User: How can a small helical binder cover a patch of methionines and aromatic rings while also satisfying the polar loops around it? That is the problem at this site on a YdhG-like domain-containing protein.

Target: MTSNAKTPQDYIDQLPEERKEAVNKLRNVILAQLPKGFSEGIGYGMLGYVVPHTIYPSGYHCDPKQPLPFMALASQKNSINFYHMGIYANKDIYDWFVNEFPKHSKKKLDMGKSCIRFKKPEDIPFQLIGELVAKISVEDWIATYEQNLKR

Starting minibinder: MSEKEKRIKLGQKFFKILLEVIKELGLDNDKIWLVAMFFILFGGKITPDMTLSDLLEKFKEFKEEFKDDLDKETGEKIYEALKKKVEEEQ

Here is the predicted structure of the unmutated complex.
């Protein structure tokens, strides 16, 4: 049911009460640091951060009606998940984030190959996430995407 | 049709099948994001001479590589349902 949200605010409003504060705070950090050109919306039932069709008309090649995705934020059953495609496409950014994480949190980094997971909302390193969000310009993401598509 | 167009149409066809499978299995939509990321990061591994069966084998590799993100049981359910759909497309 909650995966059918039409707007970011609807998504937040449908969350369990205990998740609303942390997800909304993380959303606000993302919006404050999101480089020029990216847009917020709902993508695949999650908070999505994308390159709009006005900037990249081709969109996502497998589903062109969707704009090119870059980041997403979702409240899952057991964790808040933050998805940042740039970190998995760029070893320097990946290494930077892993090395910085212990400076911002006493907890062990819970990071898969596709997302960063926060089981306890109080453990979210909001400042570090903001720094990560700011790392890749819309132009750099488009270039990375097209390079991967050519390979 | 150009090689780029063939590659894109193949990816689109497989992605539509995947959307159907995720819906039929009642899975959360974040599984769609995971697969979208796969096609973004590994899109260069799709060649214009590939078939749906070739993409199914790429998904088999993907589910093992991402088993921590896409738990083992869920990955196997998606794979088996995809396999059935791909066989029906022949």
């Amino acid at each position: 049911m909650t995966s059918n949200a039409k707007t970011p605010q609807d998504y937040i409003d449908q969350l369990p009460e205990e998740r609303k504060e942390a997800v909304n705070k993380l959303r606000n950090v993302i919006l404050a640091q999101l480089p020029k050109g990216f847009s917020e919306g709902i993508g695949y039932g999650m908070l999505g951060y994308v390159v709009p069709h006005t900037i990249y008309p081709s969109g996502y090649h497998c589903d062109p009606k969707q704009p090119l995705p870059f980041m997403a934020l979702a409240s899952q059953k057991n964790s808040i998940n933050f998805y940042h495609m740039g970190i998995y496409a760029n070893k320097d950014i990946y290494d930077w984030f892993v090395n910085e994480f212990p400076k911002h949190s006493k907890k062990k980094l819970d990071m898969g190959k596709s997302c960063i997971r926060f089981k306890k909302p109080e453990d979210i390193p909001f400042q570090l996430i903001g720094e990560l969000v700011a790392k890749i310009s819309v132009e750099d993401w488009i270039a990375t995407y097209e390079q991967n598509l050519k390979r | 049709m150009s090689e780029k167009e063939k590659r894109i149409k193949l990816g689109q066809k497989f992605f539509k099948i995947l959307l159907e499978v995720i819906k039929e299995l009642g899975l959360d939509n974040d599984k769609i994001w995971l697969v979208a990321m796969f096609f973004i990061l590994f899109g260069g591994k799709i060649t214009p001479d590939m078939t749906l069966s070739d993409l199914l084998e790429k998904f088999k590799e993907f589910k093992e590589e991402f088993k921590d993100d896409l738990d083992k049981e869920t990955g196997e359910k998606i794979y088996e349902a995809l396999k059935k759909k791909v066989e029906e497309e022949q």

Reply: It has to bury greasy surface without leaving polar groups stranded. The binder's second helix lies across target M46, Y83 and M85, its first helix meets the target loop around C62, and its third helix and the following loop reach target K113 and S114. All structures here are predictions, and the binding outcomes are computed from them, not measured.

User: What do L27N and W33F do?

Reply: Binder L27, in a loop, has no stable target contact, while W33, on the second helix, nestles among target M46, P69, F70, M71, A72, Y83 and M85. The pair is predicted to weaken binding, so the starting design remains the parent sequence. N27 grazes target T2, and the smaller F33 loses P69, F70 and M71, though either mutation could be responsible.

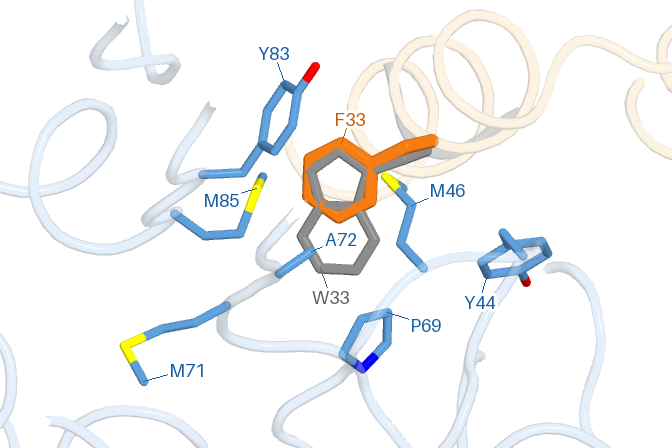
W33F beside target M46, Y83 and M85, with the old side chain gray, the new one orange and target residues blue. Throughout, dashed lines are the polar contacts of just the one model drawn; only those that persist from model to model count as bonds in the text.

User: How about F39K with I40F?

Reply: On the second helix, F39 touches target C62, and I40 fits among target Y60, P69, M85, W141 and Y145. The modelled interaction gets weaker. Neither replacement holds a contact and the binder shifts, perhaps because a rigid ring cannot fit where isoleucine sits.

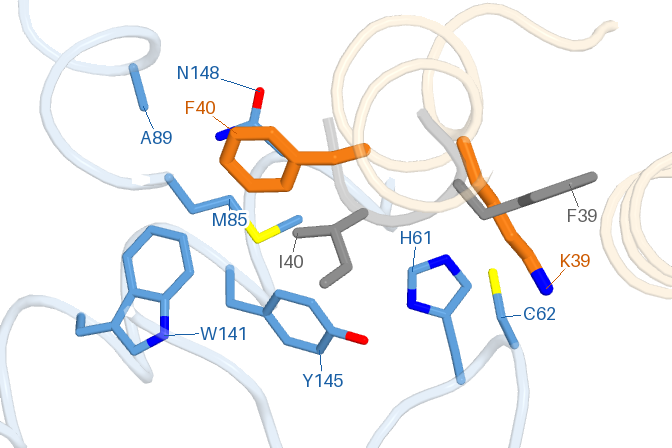
I40F and F39K with target C62, M85, W141 and Y145.

User: What if W33F comes with G43P?

Reply: W33 occupies the hydrophobic patch, and G43, late in the same helix, brushes target N148 and L149. This design is predicted to be neutral and is not kept. F33 retains most of tryptophan's partners, suggesting that a smaller ring can serve. P43 leans on target N148, but binder G44 loses its backbone hydrogen bond to that residue.

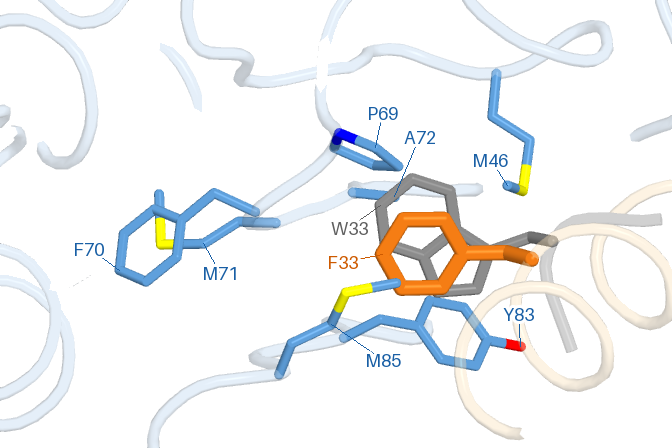
W33F among target M46, M71, Y83 and M85.

User: And W33N, L34F and I40L?

Reply: W33 and I40 make the second helix's broadest hydrophobic contacts, whereas L34 just reaches target S114. These mutations are expected to reduce affinity. The binder moves, leaving N33 against target G45 and M46, L40 against only P69 and M85, and F34 without a partner. Small, polar asparagine probably covers the patch poorly.

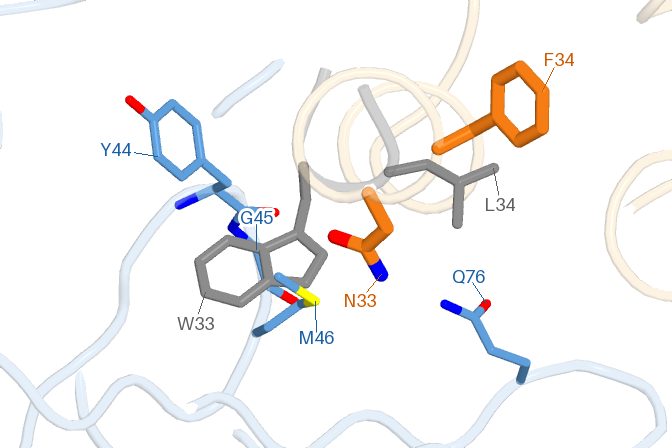
W33N and L34F near target Y44, G45, M46 and Q76, with the old binder laid onto the new pose.

User: What happens with F15M and I32F?

Reply: F15, on the first helix, rests against target Y44, Y60, C62 and D63, and I32, on the second, also meets Y44. Predicted binding weakens. F32 gains no new partner and M15 keeps only Y60 and C62, so a broad ring at position 15 may bridge these target loops better.

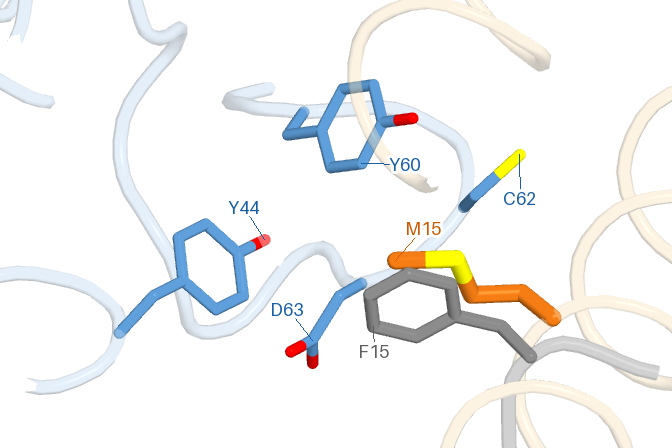
F15M with target Y44, Y60, C62 and D63.

User: Suppose W33F is paired with D69E.

Reply: W33 sits in the central patch, while D69, in a binder loop, hydrogen-bonds to the backbone of target K113 and S114 and to the S114 side chain. The combination is predicted to be deleterious. F33 loses target P69 and F70, and E69 keeps the K113 bond but none to S114. Glutamate has the same charge but may be too long.

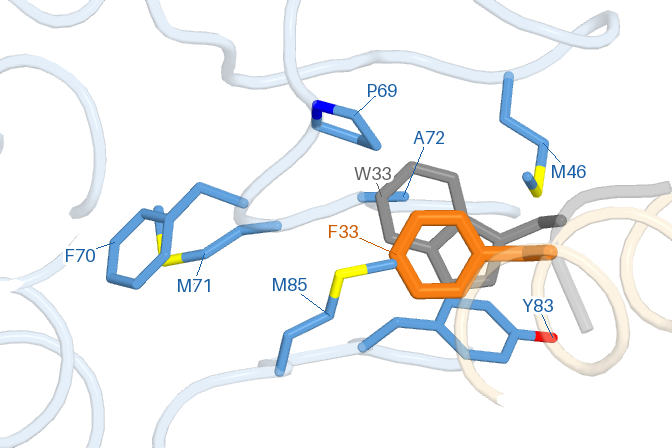
W33F facing target M46, F70, Y83 and M85.

User: What about Q12T, G43H and F66Q?

Reply: Q12, on the first helix, hydrogen-bonds to the backbone of target H61. G43 skims target N148 and L149, and F66, on the third helix, covers target K113 and S114. Expected affinity falls sharply. H43 meets L149, but T12 loses the hydrogen bond and Q66 loses S114. Threonine's shorter reach is one plausible cause.

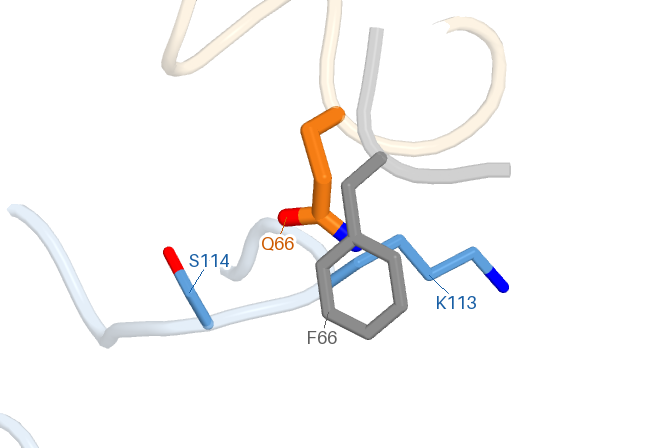
F66Q beside target K113 and S114.

User: How do F15N and N29W fare?

Reply: F15 spans target Y44, Y60, C62 and D63, and N29, at the start of the second helix, touches target Y44 and G45. The modelled interaction gets much weaker. W29 lies against target T2 and Y44. N15 bonds to the C62 backbone but abandons both tyrosines, which again suggests that the ring matters.

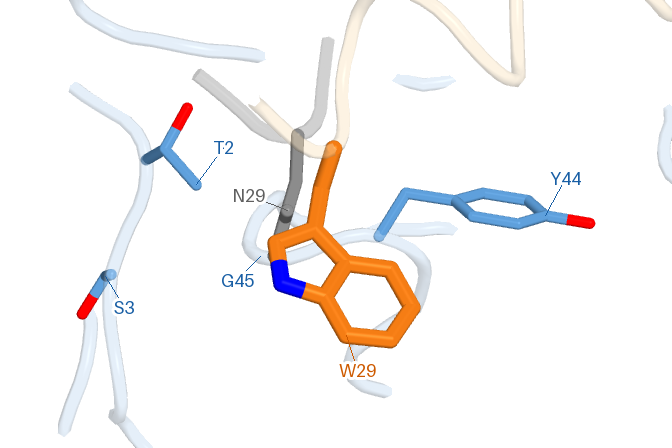
N29W with target T2, S3, Y44 and G45.

User: And G11S with N29P?

Reply: G11, on the first helix, grazes target C62, while N29 sits against target Y44 and G45. This design is predicted to strengthen binding and becomes the parent sequence. S11 brushes target H61 and C62, and P29 meets T2 and Y44. The contacts explain little, although proline at a helix start, or replacing a flexible glycine, could steady the binder.

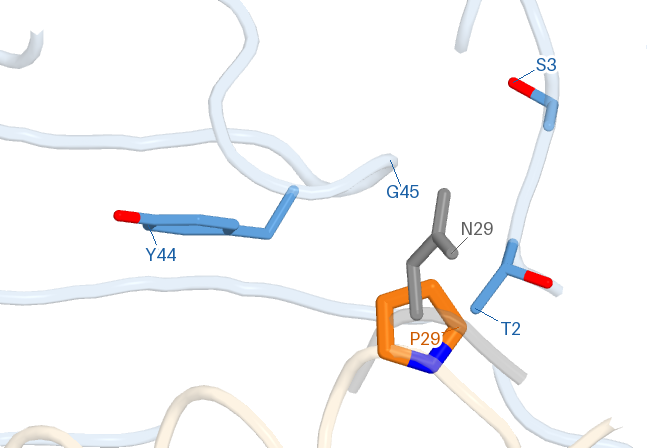
N29P with target T2, S3, Y44 and G45.

User: What do W33F and A36Q do on that background?

Reply: W33 still fills the hydrophobic patch, and A36, a turn along, touches target Y60 and hydrogen-bonds to it through the backbone. The pair is expected to enhance affinity greatly, and both join the parent sequence. F33 contacts target F70, M71, A72, Y83 and M85, while Q36 keeps Y60 and adds Y44 and P69. Since W33F brings no predicted gain in earlier combinations, glutamine may be filling space that the smaller ring frees, but neither mutation is tested alone.

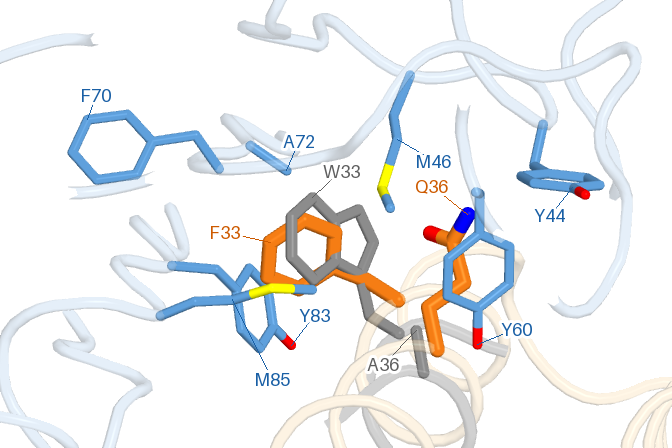
W33F and A36Q among target Y44, Y60, F70, Y83 and M85.

User: How about Q12N, I32L and E65Q?

Reply: Q12 bonds to the target H61 backbone, I32 touches target Y44, and E65, on the third helix, bonds to target Y88 and lies against K113. The set is predicted to be strongly deleterious. L32 keeps Y44, but N12 and Q65 lose those hydrogen bonds. Asparagine may be too short, and glutamine gives up a negative charge near the lysine.

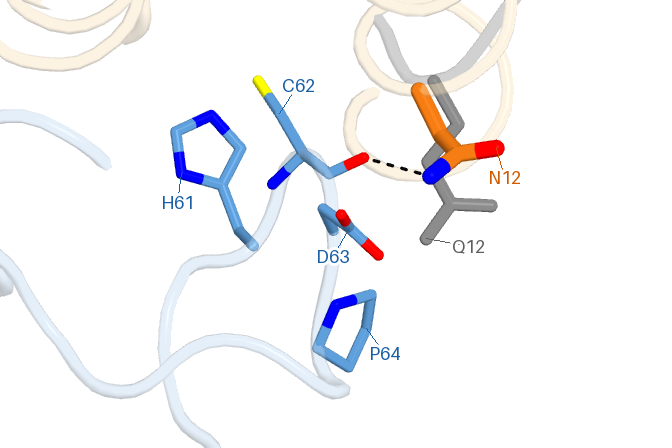
Q12N beside target H61, C62, D63 and P64.

User: What comes of Q12P and D69Y?

Reply: Both original residues bond to target backbone, Q12 at H61 and D69 now at K113, S114 and C115. Modelled binding becomes far weaker. The replacements make only glancing contact. Proline cannot donate a hydrogen bond and may distort the helix, while tyrosine is probably too bulky for aspartate's niche.

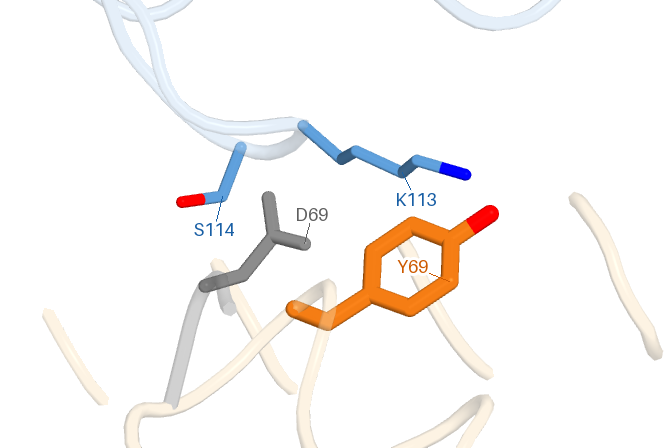
D69Y near target K113 and S114, with the old binder laid onto the new pose.

User: And M37Q, G43A and K63L?

Reply: M37, on the second helix, touches target M85 and S114, G43 skims target N148 and L149, and K63, on the third helix, has no lasting partner. The modelled interaction gets stronger, and all three enter the parent sequence. Q37 keeps M85 and hydrogen-bonds to S114, A43 settles against N148 and L149, and L63 stays off the interface. Glutamine may suit this border between greasy and polar surface, and alanine may firm up the helix.

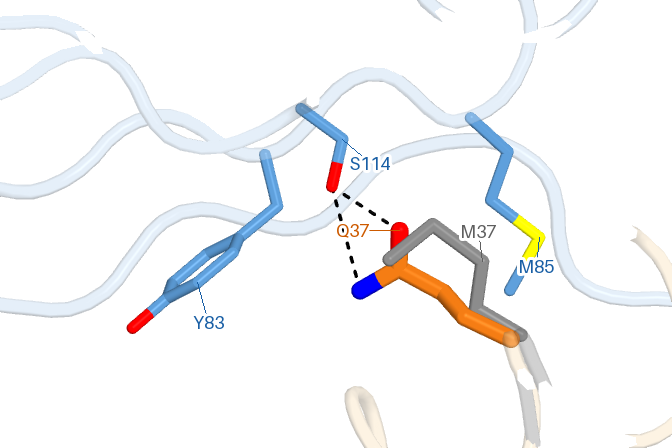
M37Q with target Y83, M85 and S114.

User: What about L55V and D71G?

Reply: Neither L55, in the binder's third helix, nor D71, in a binder loop, holds a target contact. The mutations are predicted to weaken binding greatly. The new residues make no steady contact either, but binder Q37 and E65 lose their hydrogen bonds to target S114 and Y88. The effect is presumably indirect, perhaps through altered internal packing or a looser loop.

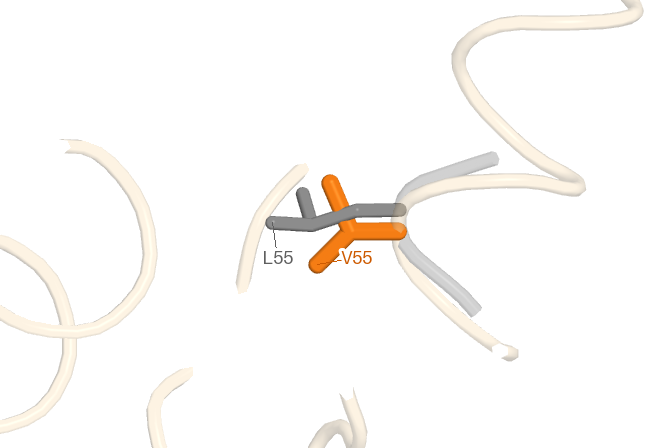
L55V, with no target residue close enough to be drawn.

User: How do K4E and V35I compare with the parent sequence?

Reply: K4, on the first helix, has no stable partner, and V35, on the second, grazes target Y60. Expected affinity is essentially unchanged, so the parent sequence stays. E4 and I35 remain just as peripheral, which probably explains the tolerance.

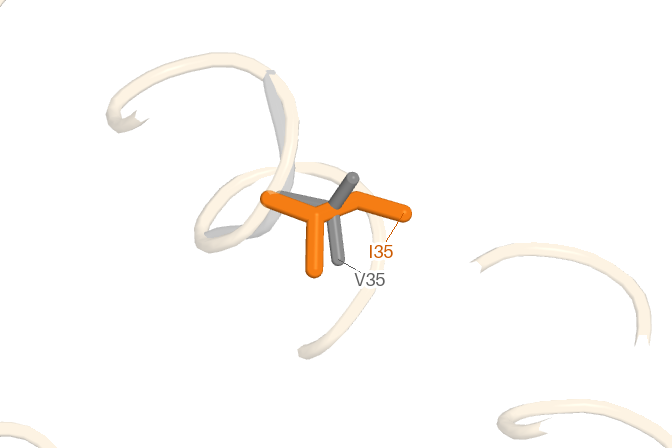
V35I, with no target residue near enough to show.

User: What happens with R7E and Q37L?

Reply: R7, on the first helix, bonds to the backbone of target L149, while Q37 touches target M85 and bonds to S114. This design is expected to reduce affinity. E7 loses contact, and L37 meets target M85, Y88 and S114 without the hydrogen bond. Binder K4 takes over at L149, but that may not make up for losing the original polar groups.

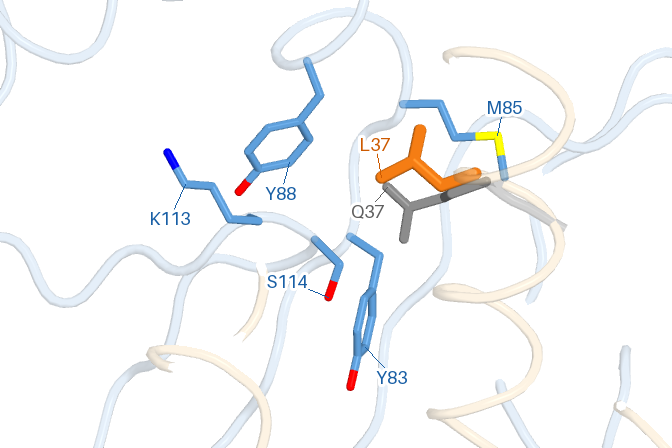
Q37L among target M85, Y88, K113 and S114.

User: And D28I with F39H?

Reply: D28, in a binder loop, brushes target Q76, and F39 rests on target C62. The pair is predicted to be deleterious. I28 touches target Y44, H39 keeps C62, and their backbones bond to target T2 and H61 respectively. However, binder D30 loses target Y83 and binder F33 loses target M46, so gains at the rim may come at the centre's expense.

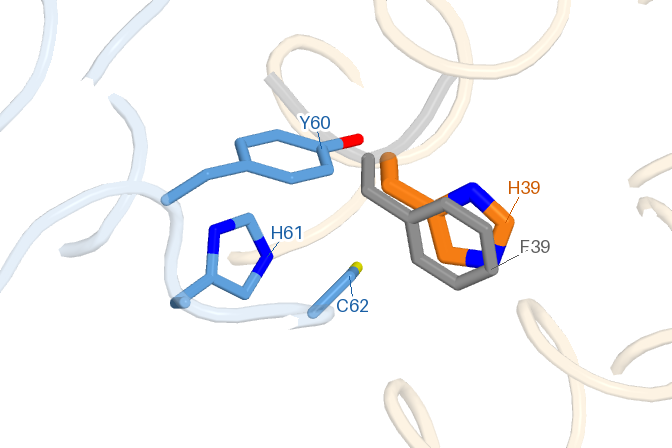
F39H beside target Y60, H61 and C62.

User: Which design is best overall?

Reply: The one carrying G11S, N29P, W33F, A36Q, M37Q, G43A and K63L. It is predicted to bind much more strongly than the starting design, with a confidently modelled interface.

Its sequence: MSEKEKRIKLSQKFFKILLEVIKELGLDPDKIFLVQQFFILFAGKITPDMTLSDLLEKFKEFLEEFKDDLDKETGEKIYEALKKKVEEEQ

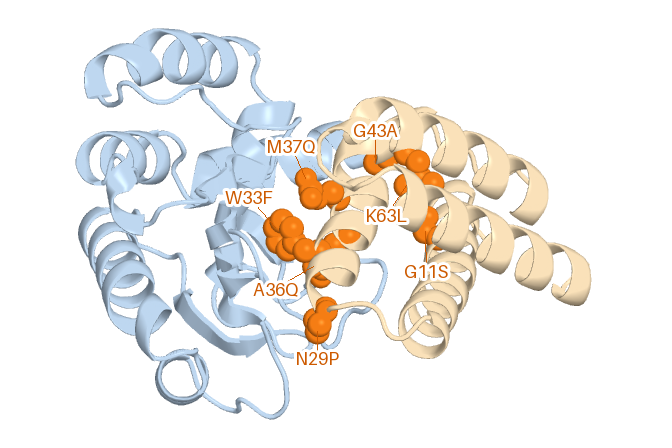
The final complex, with the target pale blue, the binder pale orange and side chains that differ from the start as orange spheres.

User: So what does this target want from a binder?

Reply: The predictions favor a hydrophobic centre on the second helix, with aromatic F33 against target M46, Y83 and M85 and branched I40 reaching target W141 and Y145. Between them they favor glutamines, Q36 alongside target Y44, Y60 and P69, and Q37 bonding to target S114. At the flanks, binder F15 and F39 lay rings against target C62, and small A43 meets target N148 and L149.

Around that centre, they favor polar side chains with the reach to bond to target backbone: R7 to L149, Q12 to H61, and D69 to the K113 loop, with binder E65 and F66 meeting target Y88 nearby. Designs that shorten Q12, enlarge D69, replace I40 or remove the ring at position 15 or 33 all have weaker predicted binding, and even mutations away from the interface can be costly. Because every design combines mutations, these preferences for single positions remain inferences.